Substitutions in a nanobody against a glutaredoxin domain-containing protein

The target was a glutaredoxin domain-containing protein from Dictyostelia.

Target sequence: MNRYLFKVGTQTTSFLLRSNNQVFRSFSTEKKSILETIDQQVKGNPLVLYMKGTPSAPQCGFSNTVVRILEAEGVGKYESHNVLENDELRDGIKKYGEWPTIPQVYIKGELVGGADIMLNLYKSGELSKMLQDAGIIKN

Starting nanobody, numbered sequentially along the chain: QVQLVESGGGLVQPRGSLRLSCAASGFTFSRYDMSWYRQAPGKEREMVSTISPSGGITNYSDSVKGRFTISRDNAKNTVYLHMNSLKPEDTAVYYCNADDDDDGPWGQGTQVTVSS

This is the structural model for those sequences.
């Protein structure tokens, strides 16, 4: 049992719980795992970047490289997550992507890669086509 | 168990050169960024250089750019720092580290002393 204790209900579905009082301590909430959270982020957005820092203030050279590549490709606003603010996210994205480093770029729910892969795709022109096919940039 | 063993430090005159090595074990080296840090007496540890898993992307602090070169040999699980044009302000203990683990573990480091 995960934790906690008490409350709310909220009115309605806890039919048997109302046997003694209204002050409820527990709300029964289902805790989403970090992996479920990441899965929802990458599947809910066409481009997601997990990085150190933010696109306006990258905090490592590899994250900066990816931000600059996306800028050069003409990508507008995109979903980004700063792993330095959340250790659970930092560890979780490495498990989710099965890749040990930051940054990680997801397009249409699939890991494309980190800075090395993004740079190679950029230099070959394949990144432009991938972004166009995903509808992230114009043809 | 992750182990990082730095070597190659020593006493060198200004404008001299040194090559540092870091032997790594206990993890899949070829999948990790590697970094060099240094800590001078009385100062906080600072990043010096980083290198991507393939070796294709390198970064340097402004204070060492143009003088230091990071490289790696994934077959030997080793990262290197070639230091040229050394200055007294480069005097420090130098440490390597794998990606994301700013908090350690840290090895004992290797002392570089530039004097004259």
């Amino acid at each position: 049992m995960n934790r906690y204790l008490f409350k709310v209900g909220t009115q309605t579905t806890s039919f048997l719980l109302r046997s003694n009082n209204q002050v409820f301590r527990s709300f029964s909430t289902e805790k989403k795992s970090i992996l479920e959270t990441i899965d929802q982020q990458v599947k809910g957005n066409p481009l997601v970047l997990y990085m150190k820092g933010t696109p306006s203030a990258p905090q490592c050279g590899f994250s900066n490289t990816v931000v600059r590549i996306l800028e050069a490709e003409g990508v507008g606003k995109y979903e980004s997550h700063n792993v330095l603010e959340n250790d659970e996210l930092r560890d979780g994205i490495k498990k989710y992507g099965e890749w040990p480093t930051i940054p990680q770029v997801y397009i249409k729910g699939e890991l494309v890669g980190g800075a090395d892969i993004m740079l190679n795709l950029y230099k070959s022109g394949e990144l432009s086509k991938m972004l166009q096919d995903a509808g992230i940039i114009k043809n | 168990q992750v182990q990082l063993v730095e070597s190659g430090g020593g006493l060198v005159q200004p404008r001299g050169s040194l090559r540092l090595s870091c032997a790594a074990s206990g993890f899949t080296f070829s999948r990790y960024d590697m970094s060099w840090y240094r800590q001078a007496p009385g100062k906080e540890r600072e990043m010096v250089s980083t290198i991507s898993p393939s070796g294709g992307i390198t970064n340097y602090s402004d204070s060492v750019k143009g003088r230091f070169t990071i490289s790696r040999d994934n077959a030997k699980n080793t990262v290197y720092l070639h230091m040229n044009s050394l200055k007294p302000e480069d005097t420090a203990v130098y440490y390597c580290n794998a990606d994301d683990d700013d908090d350690g573990p840290w090895g004992q480091g290797t002392q570089v002393t530039v004097s004259s």

All structures and changes in binding described here were computed, not measured.

The first trial changed aspartate 99 to valine in CDR3, which compromised predicted affinity. Asp99 had rested loosely near the target's Lys52 and Lys94, and the valine variant could not be placed reliably. A negative charge probably suited these lysines better than a hydrocarbon.

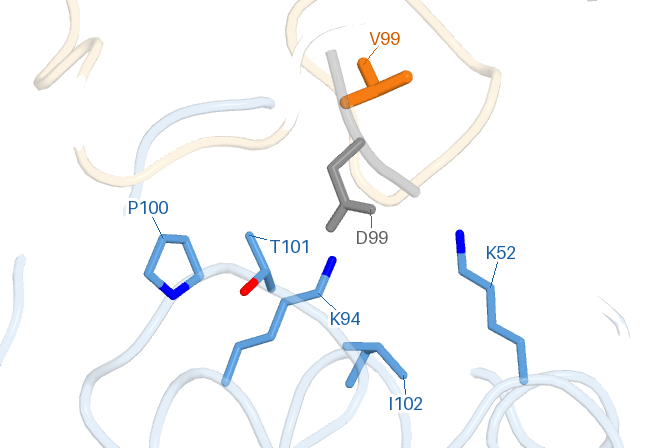
Aspartate 99 to valine near target Lys52 and Lys94, with the old side chain gray, the new one orange and target residues blue. These views use one predicted model apiece and draw its polar contacts as dashes; some don't hold up in repeat predictions, and the text doesn't count them.

With aspartate 100 changed to glutamate in CDR3, modelled binding appeared enhanced. Glu100 kept the salt bridge to target Lys52 and added a hydrogen bond from its backbone to target Arg90, which the binder's Asp99 now also engaged. The extra methylene may have let the loop settle against this basic patch. The variant became the template.

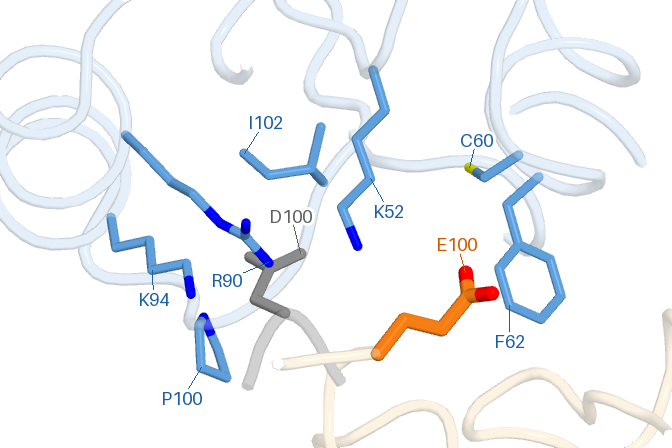
Aspartate 100 to glutamate, with target Lys52, Arg90 and Lys94.

Changing threonine 50 to isoleucine and serine 52 to histidine in CDR2 brought a steep decline in predicted binding. Both original residues had lain against target Phe62, and Ser52 had hydrogen bonded to target Asp116. No dependable complex emerged, perhaps because one or both replacements were too bulky.

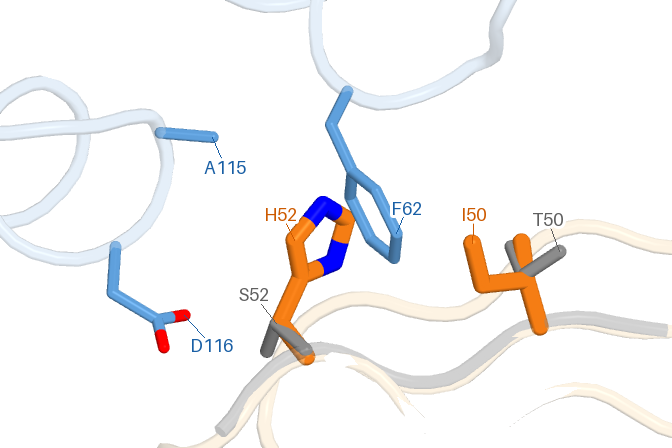
Threonine 50 to isoleucine and serine 52 to histidine, overlaid on the earlier pose, with target Phe62 and Asp116.

The substitution of aspartate 99 to glutamate lowered predicted affinity. Asp99 had formed salt bridges with the target's Lys52, Arg90 and Lys94, and backbone hydrogen bonds with the first two. Glu99 retained only the Lys94 bridge, suggesting a poorer fit in this template.

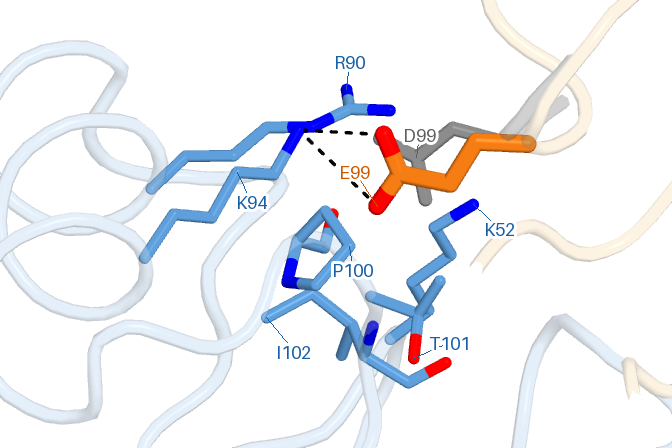
Aspartate 99 to glutamate, with target Lys52, Arg90 and Lys94.

With arginine 31 changed to glycine in CDR1 and serine 54 to glutamine in CDR2, modelled binding appeared greatly diminished. Arg31 had hydrogen bonded to the backbone of target Glu98 and leaned on target Trp99 and Pro100, while Ser54 had bonded twice to target Asp116. The variant's position was uncertain, and disturbing either anchor could have been responsible.

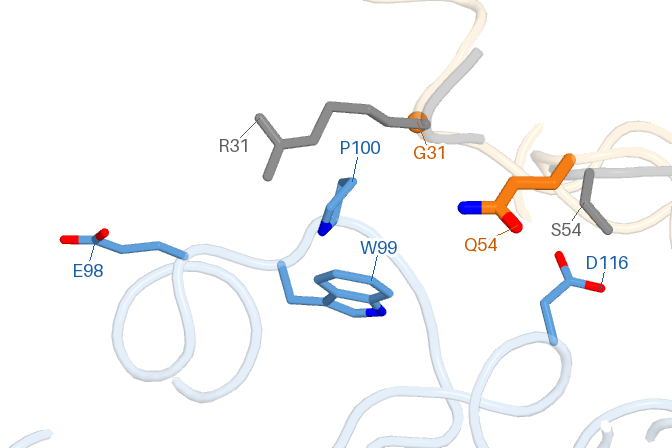
Arginine 31 to glycine and serine 54 to glutamine, with target Glu98, Trp99, Pro100 and Asp116.

Changing both aspartate 33 in CDR1 and glutamate 100 to phenylalanine gave a large drop in predicted binding. Asp33 had touched target Phe62, and Glu100 had paired with target Lys52. No reliable arrangement was found. Crowding near Phe62 and the lost salt bridge were both plausible causes.

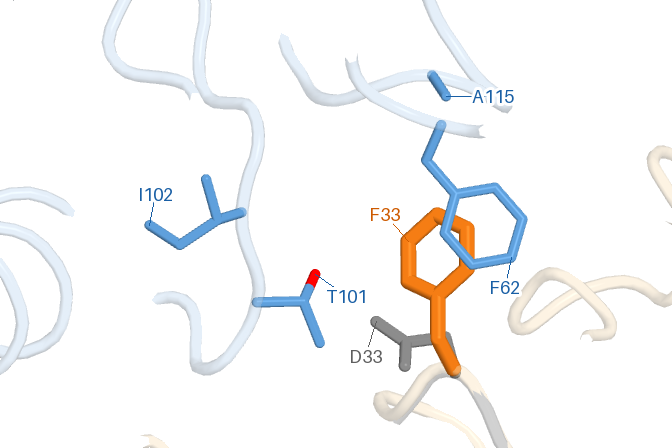
Aspartate 33 to phenylalanine, overlaid on the earlier pose, with target Phe62 and Thr101.

The substitutions of glycine 56 to isoleucine in CDR2 and aspartate 102 to glutamate in CDR3 boosted predicted affinity greatly. Gly56 had only grazed the target's Asp116 and Leu119, whereas Ile56 packed against both. Binder residue 102 made no lasting contact in either form. The new packing was thus the likelier cause, though it was not tested alone. Both substitutions entered the template.

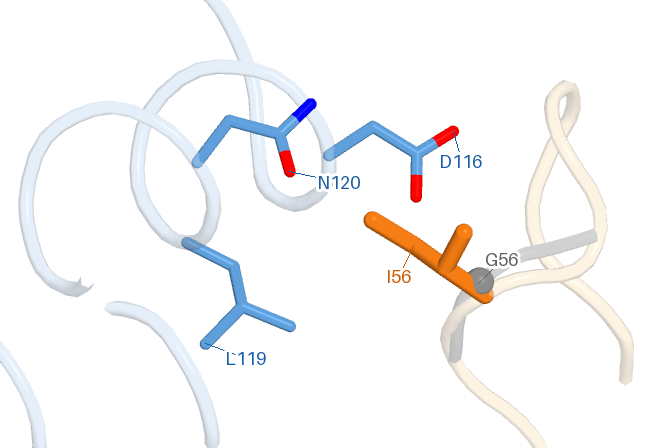
Glycine 56 to isoleucine, with target Asp116, Leu119 and Asn120.

With isoleucine 57 changed to valine in CDR2, modelled binding appeared diminished. Ile57 had spanned the target's Phe62, Ala115 and Leu119. Valine, one carbon smaller, no longer reached Leu119, and the binder's Asp99 lost its salt bridge to target Lys52. This hydrophobic patch seemed to need the longer side chain.

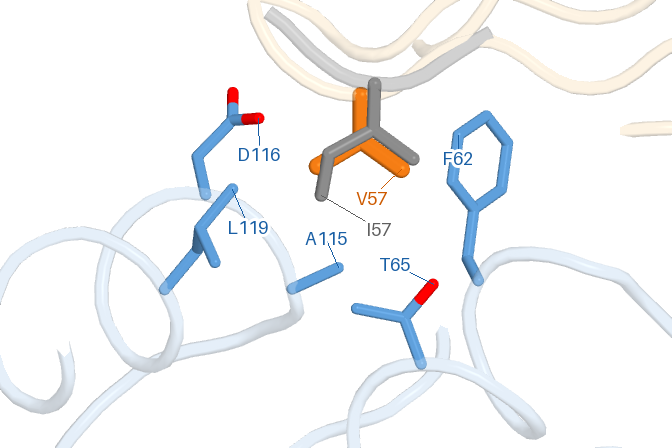
Isoleucine 57 to valine, with target Phe62, Ala115 and Leu119.

Changing aspartate 33 to glycine produced a decline in predicted binding. Without a side chain, the residue only brushed target Phe62, and the binder's Glu100 lost its bridge to target Lys52. Despite its charge, Asp33 apparently served as packing.

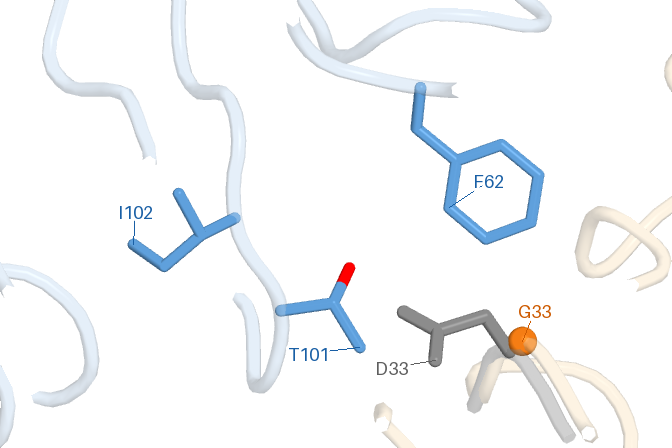
Aspartate 33 to glycine, with target Phe62 and Thr101.

The substitutions of serine 52 to aspartate and glycine 55 to leucine in CDR2 severely compromised predicted affinity, leaving no trustworthy complex. Ser52 had hydrogen bonded to target Asp116, and Gly55 had sat near it. A second carboxylate might have repelled Asp116, or leucine might have strained the turn.

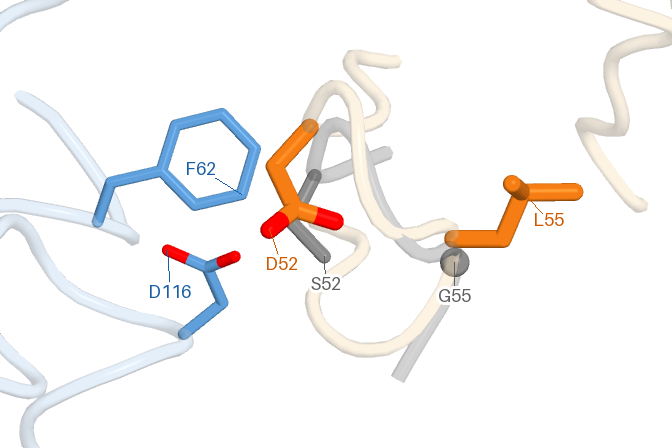
Serine 52 to aspartate and glycine 55 to leucine, with target Phe62 and Asp116.

With threonine 50 changed to arginine, modelled binding appeared sharply diminished. Thr50 had fitted against target Phe62, but the arginine variant could not be positioned with confidence. There was probably too little room for a long, charged side chain.

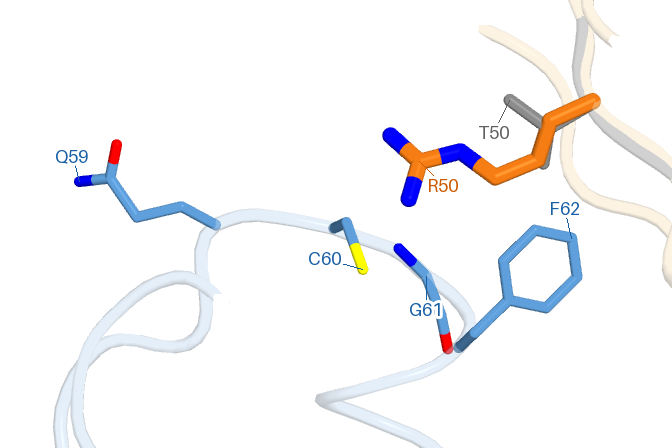
Threonine 50 to arginine, overlaid on the earlier pose, with target Gly61 and Phe62.

Changing aspartate 99 to glutamate, now alongside Ile56 and Glu102, gave an improvement in predicted binding. Glu99 preserved all the bonds to the target's Lys52, Arg90 and Lys94 and added packing against Lys94 and Thr101, although the binder's Glu100 lost its Lys52 bridge. The contrast with the fourth trial suggested that the best length here depended on the rest of the binder. Glu99 was retained.

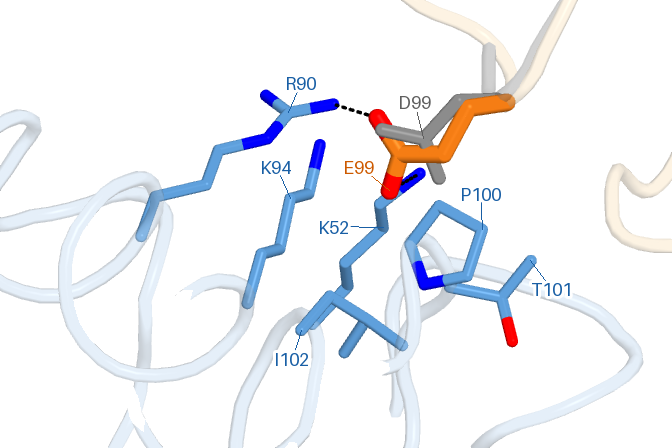
Aspartate 99 to glutamate, with target Lys52, Arg90, Lys94 and Thr101.

The substitutions of proline 53 to alanine and serine 54 to arginine in CDR2 greatly reduced predicted affinity. Pro53 had made only glancing contacts. Arg54 kept its backbone hydrogen bond to target Asp116, but lost the serine's side-chain bond and formed no salt bridge. The binder's Ile56 also lost touch with target Leu119, so either change may have shifted the loop.

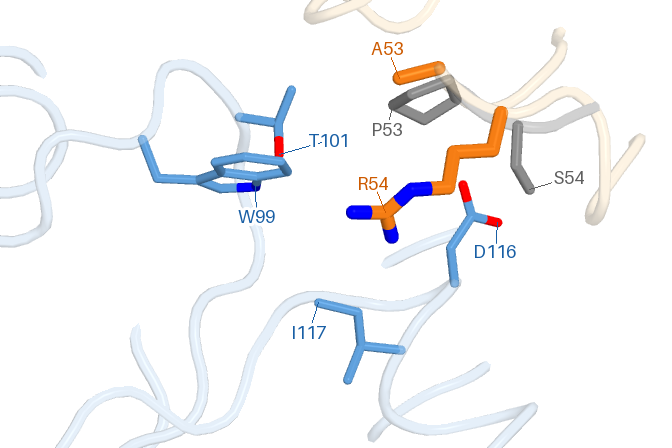
Proline 53 to alanine and serine 54 to arginine, with target Thr101 and Asp116.

With tyrosine 32 in CDR1 and isoleucine 56 both changed to glutamine, modelled binding appeared enhanced. Gln32 traded packing against target Pro100 for a hydrogen bond to its backbone. Gln56 maintained the packing against the target's Asp116 and Leu119 while adding hydrogen bonds to Asp116 and Asn120. Either amide may have helped, and both entered the template.

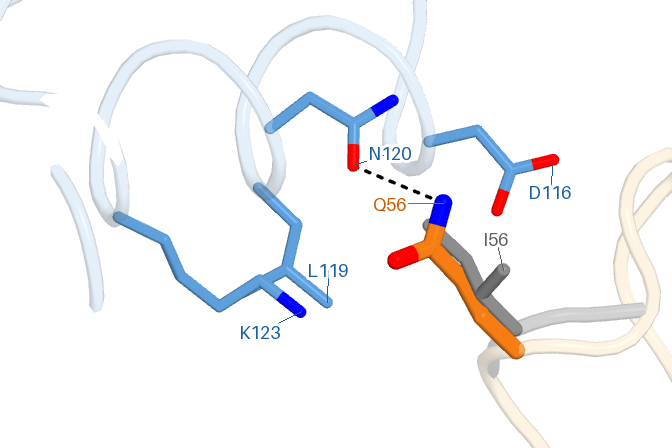
Isoleucine 56 to glutamine, with target Asp116, Leu119 and Asn120.

Changing asparagine 59 to glutamine in CDR2 brought a large decline in predicted binding. Both residues lay against target Gly61, so the local contact did not explain the result. Elsewhere, the binder's Gln32 and Gln56 lost their hydrogen bonds to target Pro100 and Asp116, respectively, while Glu100 regained its salt bridge, hinting at a shift of the whole binder.

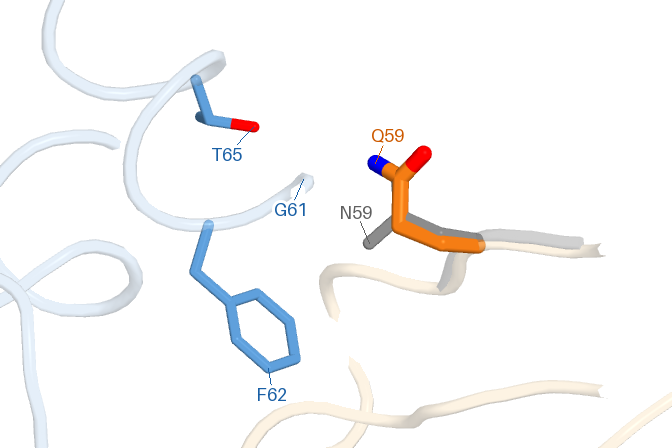
Asparagine 59 to glutamine, with target Gly61, Phe62 and Thr65.

The best design carried Gln32, Gln56, Glu99, Glu100 and Glu102. Its interface was modelled with confidence, and it was predicted to bind far better than the starting nanobody.

Final sequence: QVQLVESGGGLVQPRGSLRLSCAASGFTFSRQDMSWYRQAPGKEREMVSTISPSGQITNYSDSVKGRFTISRDNAKNTVYLHMNSLKPEDTAVYYCNAEEDEDGPWGQGTQVTVSS

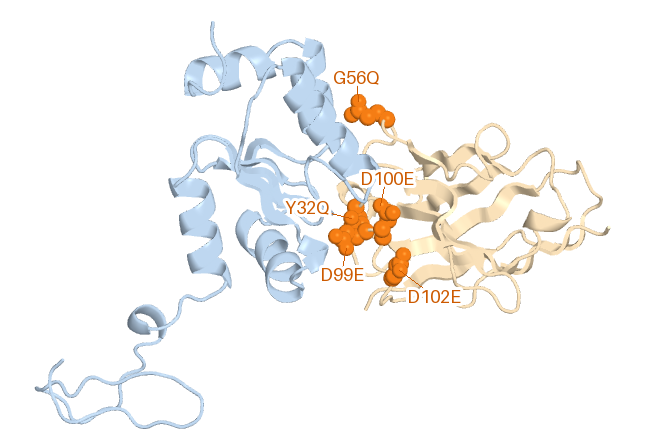
The final complex, with the target pale blue, the binder pale orange and the substituted side chains as orange spheres.

The predictions favored acidic side chains at binder positions 99 and 100, facing the target's Lys52, Arg90 and Lys94. Around target Phe62 they favored compact Asp33, Thr50 and Ser52, with Ile57 long enough to reach target Leu119 and Asn59 beside target Gly61. Target Asp116 was best served by serines at binder positions 52 and 54 and by a side chain at 56 that could both pack and hydrogen bond. The binder's Arg31 and Gln32 held the target backbone at Glu98 and Pro100. The predictions disfavored variants that added bulk at 33, 50, 52, 54 or 59, trimmed 33 or 57, or removed the charge at 99 or 100, though several of these changes were tested only in pairs.